The target was the copper chaperone PCu(A)C from Nitrobacteraceae.

Target sequence: MKLLRVAVTCALLATAGATSAEDFKAGDLVISHPWSRATPAGARVGAGYLVIENHGTLPDRLLGGSVEVATGFELHDIVREGGVMKMRQLTGIDLPPGSSIEAKPGGRHIMFVGLSHPLAAGETVRGALQFERAGRIEVEFKVIGMGAPPPGRSD

Starting minibinder sequence: DVLITIRVDGEPATRFAVPRSEARDSIQFLLREFVIENGLPEEAAYLAFRINVDLDALEDDEEDVAVLNGNRLRVIRKGDHFTFTYEPEDDQ

The predicted pose of the binder on its target:
Amino acid sequence: MKLLRVAVTCALLATAGATSAEDFKAGDLVISHPWSRATPAGARVGAGYLVIENHGTLPDRLLGGSVEVATGFELHDIVREGGVMKMRQLTGIDLPPGSSIEAKPGGRHIMFVGLSHPLAAGETVRGALQFERAGRIEVEFKVIGMGAPPPGRSD
Amino acid sequence: DVLITIRVDGEPATRFAVPRSEARDSIQFLLREFVIENGLPEEAAYLAFRINVDLDALEDDEEDVAVLNGNRLRVIRKGDHFTFTYEPEDDQ
């Protein structure tokens, strides 16, 4: 069971986040609130999360990306099969017209593999996303504290 | 696939399957995310990291334990199945 949150305080944080420069646009795509979490010293992997909305009438597909702090950038999903949560690498994530997809803890996520240094709270991780139709767009992942609530949360 | 069972003392276990070729990195990721999603203290994340670093040395049927501030993360290996049990500090 995922943790459940009080909405009121987080709505105020979400409002502040929604007005920030943390939204990125690529044609009809809007990438909202790319974020990561701080890691312990010596960690080899980090996580990336975000929301992508396709406001257009044409489909697109997230194929992958890169971040400056890691040698690898992998798309993963976690799905339940017969009482087991199977973690699988994805070749891409479809973005149908009008859709919204979310990479979030416990589900689809980005794995930063081969970190050059541990991620610290307050750090900005520079990177890029590669889309099939929209092409490459530069993005920044904001690193939050290990126990901090996800940015952009609302009820 | 490598099978991972994660348990917090007194709660139902969660089971994951990860590709063998990615097991070390995937286990580190899953343990850390499990700690965060269950609201465990940051010390549990450090315990998970410590166990993961030593995981290659764990023999079949062997058990290892990491301890920090009385909190314990125990791992036992049964073939390609690793079971992690987090035991928070017993206090008043």

All structures and mutational effects described here were computed, and none was measured in the laboratory.

The first mutant combined Q28M and E33K in the binder's first helix. Q28 had hydrogen-bonded to the backbone of target R44 and V45, and E33 to target Y49. Predicted affinity fell sharply, and the mutant could not be placed reliably on the target. Methionine cannot reproduce glutamine's hydrogen bonds and lysine reverses a charge, so either mutation could have been responsible.

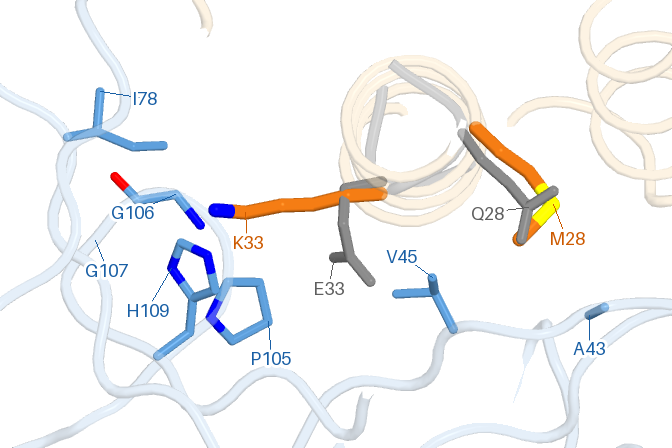
Q28M and E33K near target A43, V45, I78 and P105, with old side chains in gray, new ones in orange and target residues in blue. These views use one predicted model apiece and draw its polar contacts as dashes; a bond that most other predictions lack is treated as absent in the text.

Q28E replaced the same glutamine, which lay against target V45, with an acid of similar shape. This mutant was predicted to bind much more tightly and became the parent for subsequent mutations. E28 kept the hydrogen bonds to the target backbone, rested against A43, R44 and V45, and formed a salt bridge with R44, while binder R32 reached target T39. The gain probably came from adding a complementary charge where the shape already fitted.

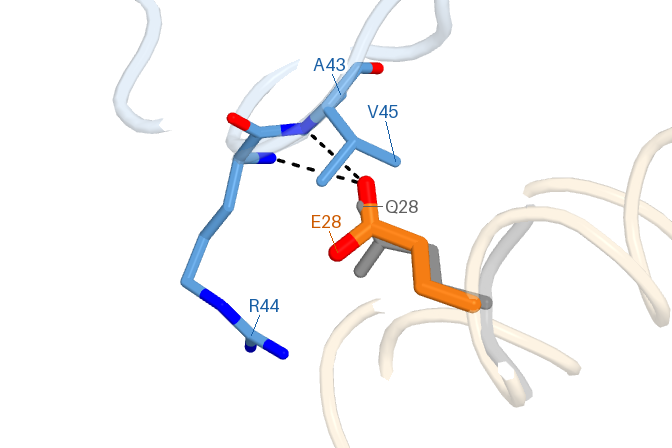
Q28E beside target A43, R44 and V45.

S26L and N52Q changed a first-helix serine that only grazed target M87 and a loop asparagine with no lasting contact. Predicted affinity was essentially unchanged, and the parent was kept. L26 lay against target M87 and M111, while Q52 stayed clear of the interface. The added hydrophobic contact apparently offered little net benefit.

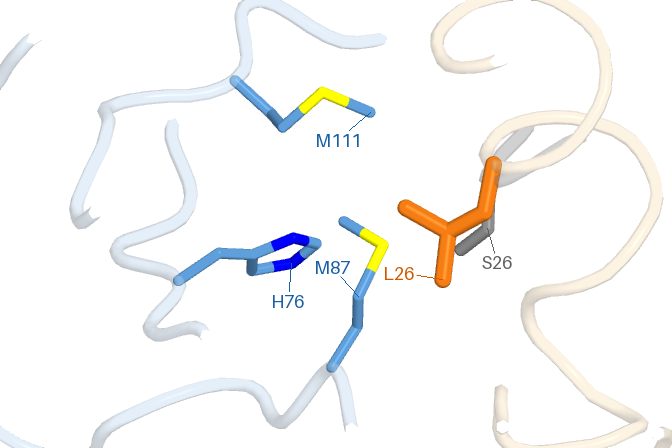
S26L with target H76, M87 and M111.

F29I altered the first-helix phenylalanine that sat against M87, H109 and M111 on the target's strands. The result was a large fall in predicted affinity. I29 touched target V45, G46, A47 and M111 but no longer M87 or H109, and binder E28 lost its hydrogen bond to target V45. A shorter, branched side chain probably could not span the surface covered by the ring.

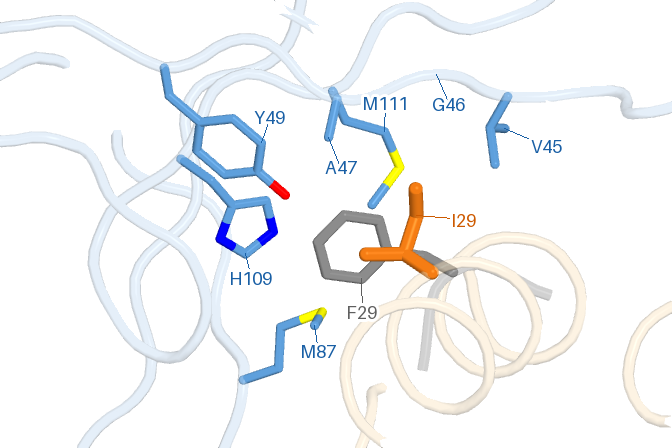
F29I among target V45, A47, M87, H109 and M111.

F29P put proline in place of the same ring, the partner of target M87, H109 and M111. Binding was predicted to be far weaker, with no dependable model of the complex. Proline removes the aromatic surface and also lacks the backbone NH that a helix normally uses, and both losses may have contributed.

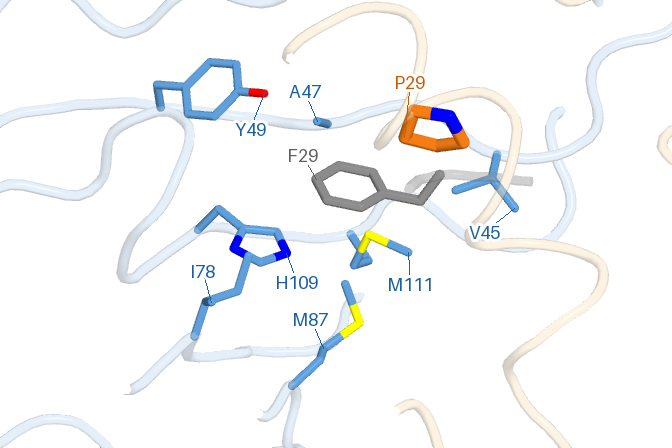
F29P near target A47, M87, H109 and M111.

R32T was paired with N52G in the binder's noncontacting loop. From the first helix, R32 had touched target T39, P40 and V45 and hydrogen-bonded to the V45 backbone. Predicted affinity fell. Neither new residue held a contact with the target. Threonine was probably too short to replace arginine, although extra loop flexibility from glycine could also have mattered.

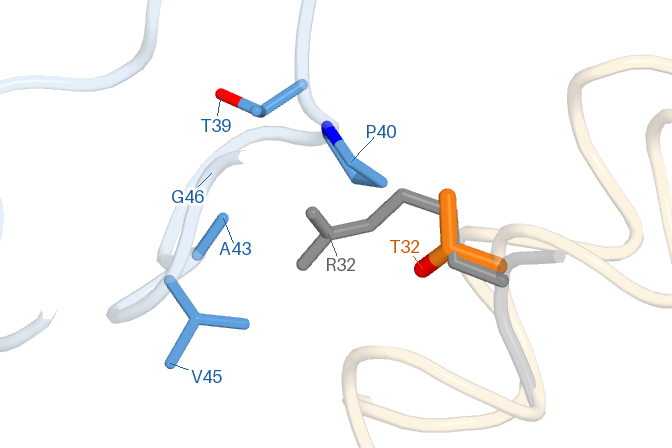
R32T facing target T39, P40 and V45.

E28V and R32L made two polar positions hydrophobic. Both old residues had hydrogen-bonded to the backbone of target V45, and E28 had also paired with target R44. The mutant was predicted to bind more weakly. V28 lost touch with the target, L32 reached only P40, and the salt bridge between binder D25 and target R44 disappeared. This stretch of the target seemed to need polar partners for its exposed backbone and charge.

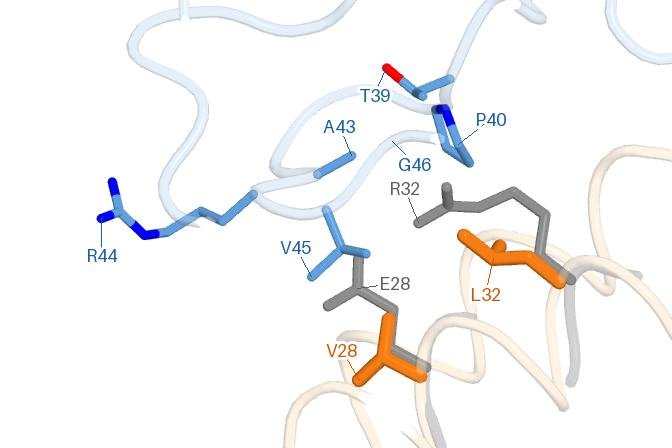
E28V and R32L alongside target P40, R44 and V45.

E28Q and E33M removed two acids, one salt-bridged to target R44 and the other hydrogen-bonded to target Y49. Predicted affinity stayed about level, and neither mutation was retained. Q28 preserved the backbone hydrogen bonds without the salt bridge, while M33 met target I78, P105 and G106. Binder D1 also gained a salt bridge to target R88. Since glutamine at 28 had otherwise fared much worse than glutamate, M33 plausibly compensated for it.

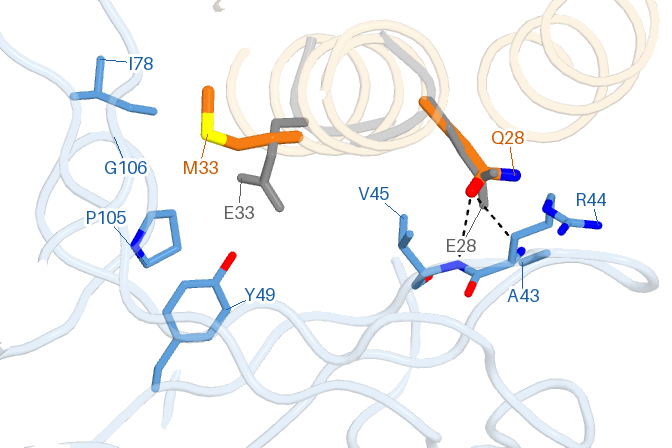
E28Q and E33M with target R44, V45, Y49, I78 and P105.

S26V and I36Y both lay in the first helix, where S26 had brushed target M87 and I36 had rested on target R37 and M146. Together they lowered predicted affinity. V26 made fuller contact with M87, and Y36 kept the partners of isoleucine. Binder R32 lost target T39, but that also happened in neutral mutants, so the contacts did not explain the decline.

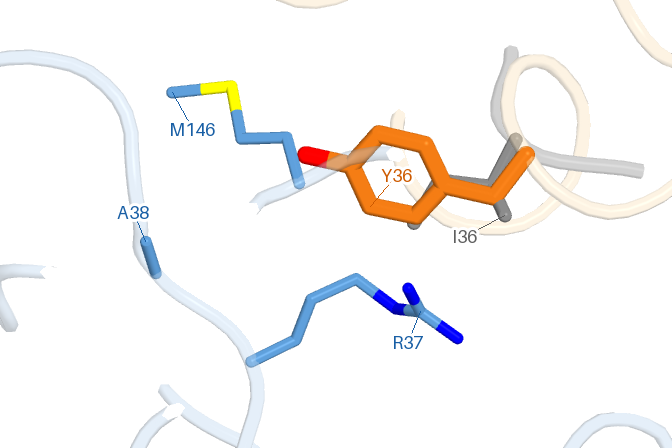
I36Y next to target R37, A38 and M146.

R15F changed a second-strand residue whose backbone hydrogen-bonded to that of target M85, and the accompanying E42V changed a second-helix residue touching target M146. The pair made little difference to predicted affinity. F15 kept the backbone bond and added contact with target V84, and V42 still met M146. The tolerance at 15 was consistent with an interaction made through the main chain.

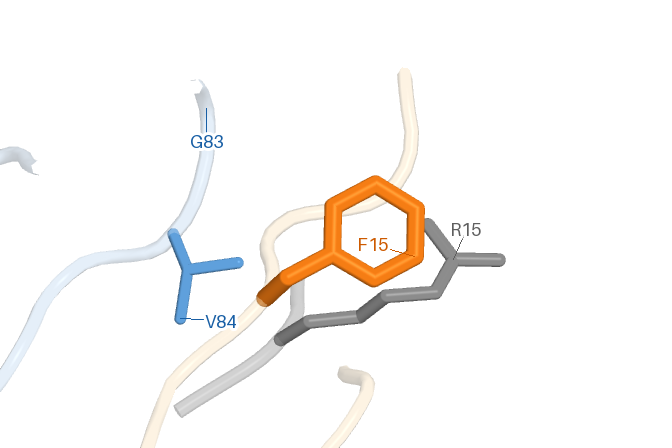
R15F beside target G83 and V84.

F29S exchanged the ring lying on target M87, H109 and M111 for a small polar group. Predicted affinity dropped steeply, and no convincing bound arrangement emerged. Serine presumably left this largely nonpolar patch uncovered, which suggested that losing the ring was costly even without proline's strain on the helix.

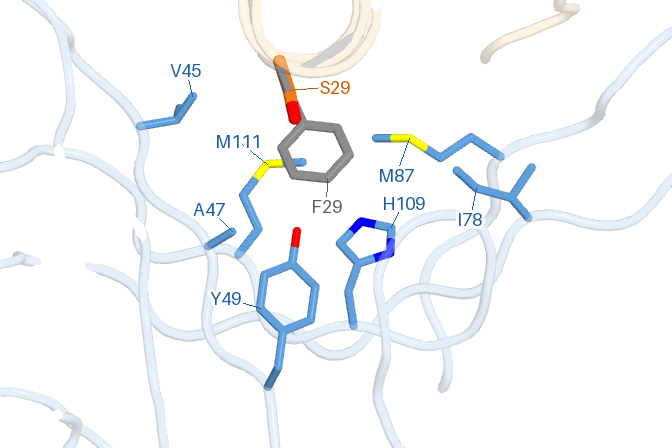
F29S, overlaid on the parent's pose, near target M87, H109 and M111.

F16H and F49Y made two binder rings more polar. F16, in the second strand, had contacted target M85, and F49, in the second helix, had contacted target G42 and A43. The mutant was predicted to bind about as tightly as the parent. H16 stayed on M85, and the new tyrosine kept its predecessor's partners while adding target P40. Both rings apparently still offered a suitable flat face.

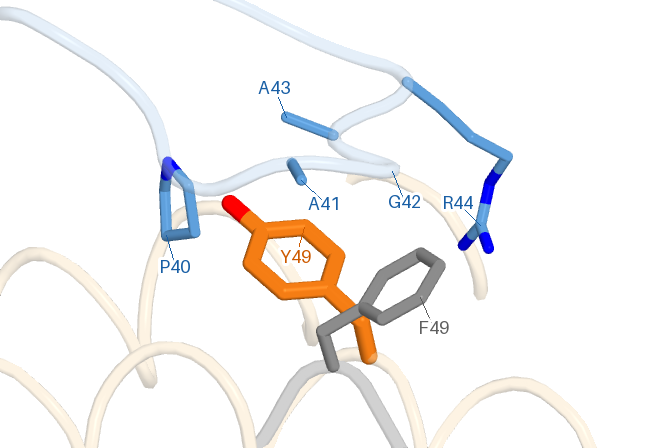
Binder F49Y against the target loop from P40 to R44.

E33W placed a bulky indole where glutamate had hydrogen-bonded to target Y49. Weaker binding was predicted. W33 lost that bond and touched only target G106. Tryptophan may have been too large and rigid to settle against target I78 and P105 as methionine had.

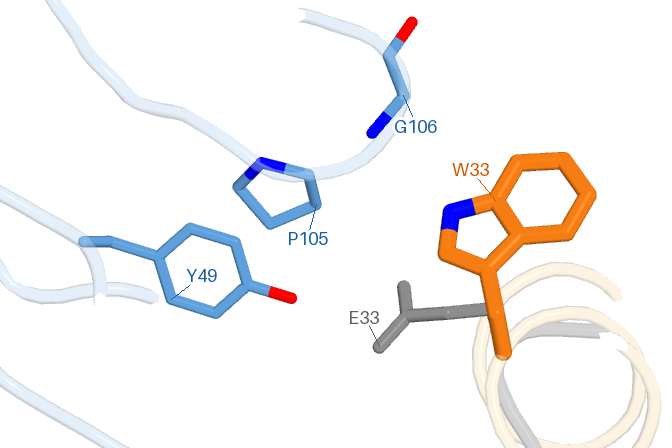
E33W near target Y49, P105 and G106.

D25Y was combined with F29S in the first helix. D25 had formed a salt bridge with target R44 and touched V45, while F29 had covered target M87, H109 and M111. Predicted affinity fell far below the parent's, and the binding geometry was uncertain. F29S alone had done the same, so the effect of D25Y could not be separated.

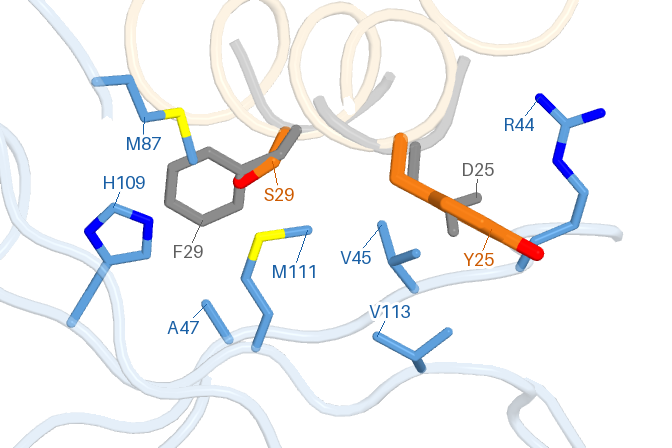
D25Y and F29S with target R44, V45, M87, H109 and M111.

E33F replaced the binder's hydrogen-bond partner for target Y49 with a phenyl ring. Predicted affinity held steady, and the parent remained in place. F33 leaned on target P105 and G106. This nonpolar contact probably made up for the lost bond, as tryptophan's contact with G106 alone had not.

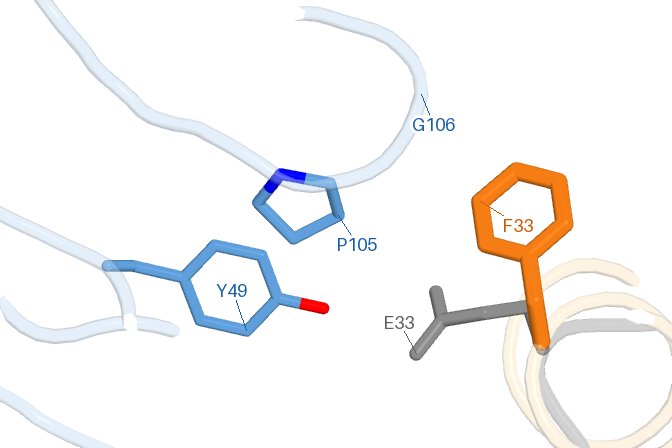
E33F near target Y49, P105 and G106.

E28V, this time alone, removed the carboxylate that engaged the charge of target R44 and the backbone of R44 and V45. The mutant was predicted to bind much more weakly and had no well-defined position on the target. The likely cause was that valine's side chain can make none of these polar bonds. Why the loss had been milder alongside R32L was unclear.

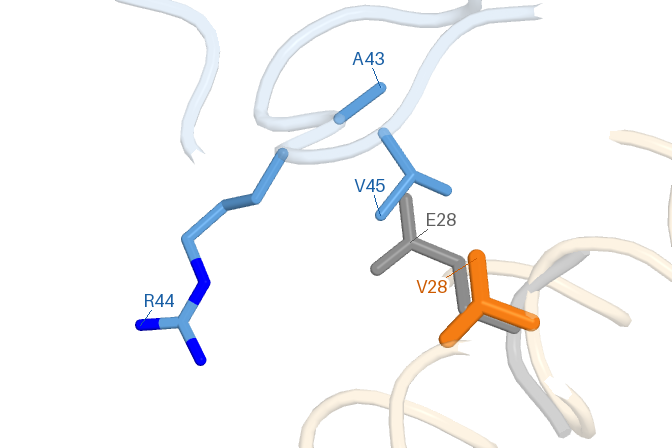
E28V beside target A43, R44 and V45.

R24E and F49L changed one residue in each contacting helix. R24 had lain against target R44, bringing two positive charges together, and F49 had touched target G42 and A43. Predicted affinity rose, and this mutant became the parent. E24 only skimmed R44, while L49 fitted against target P40, G42 and A43. Relief of charge repulsion was a plausible reason, as was a better fit of leucine to the loop, but neither mutation was tested alone.

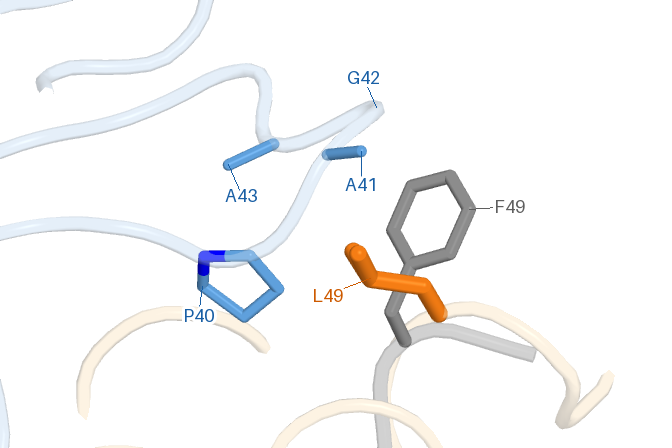
Binder F49L against target P40, A41, G42 and A43.

F29P and L49P introduced proline into both of those helices. In the new parent, F29 had contacted target A47, M87, H109 and M111, and L49 had contacted target P40, G42 and A43. A steep fall in predicted affinity followed. P49 kept the loop contacts, but P29 reached only target V45, and binder D25 lost its salt bridge. Loss of the ring at 29 was probably sufficient, given the effect of F29P alone.

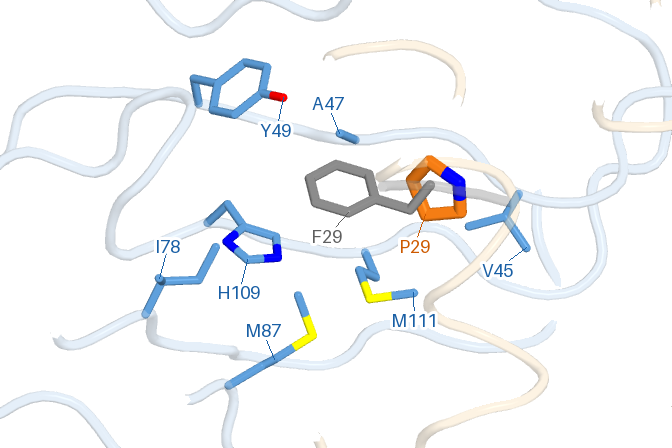
F29P among target V45, A47, M87, H109 and M111.

The best design overall carried R24E, Q28E and F49L. It had a confidently modelled interface and was predicted to bind much more tightly than the starting minibinder.

Final sequence: DVLITIRVDGEPATRFAVPRSEAEDSIEFLLREFVIENGLPEEAAYLALRINVDLDALEDDEEDVAVLNGNRLRVIRKGDHFTFTYEPEDDQ

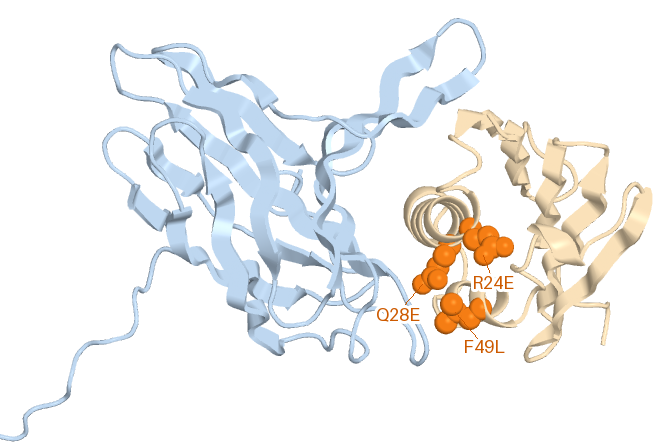
The final complex, with the target in pale blue, the binder in pale orange and the side chains introduced by R24E, Q28E and F49L as orange spheres.

The predictions favored a binder whose first helix supplied both an aromatic anchor and a polar grip. The anchor was F29, set against target A47, M87, H109 and M111, and every replacement tried there was very costly. The grip centered on glutamate at 28, which could bond to the backbone of target R44 and V45 while pairing with the charge of R44. Binder D25 supported that pairing, and the long side chain of binder R32 reached the target backbone. Glutamate at 24 and leucine at 49 were favored as a pair.

Other binder positions allowed more choice. Residues 15 to 17 paired with target M85 and M87 through the main chain, and the mutants altered at 15 or 16 were neutral. Position 33 accepted phenylalanine and, alongside Q28, methionine, while extra nonpolar contact at 15 or 26 brought no evident gain. The predictions argued against small, branched or proline residues at 29, hydrophobic residues at 28, tryptophan at 33 and, less certainly, shorter side chains at 32, tyrosine at 36 and a positive charge beside target R44.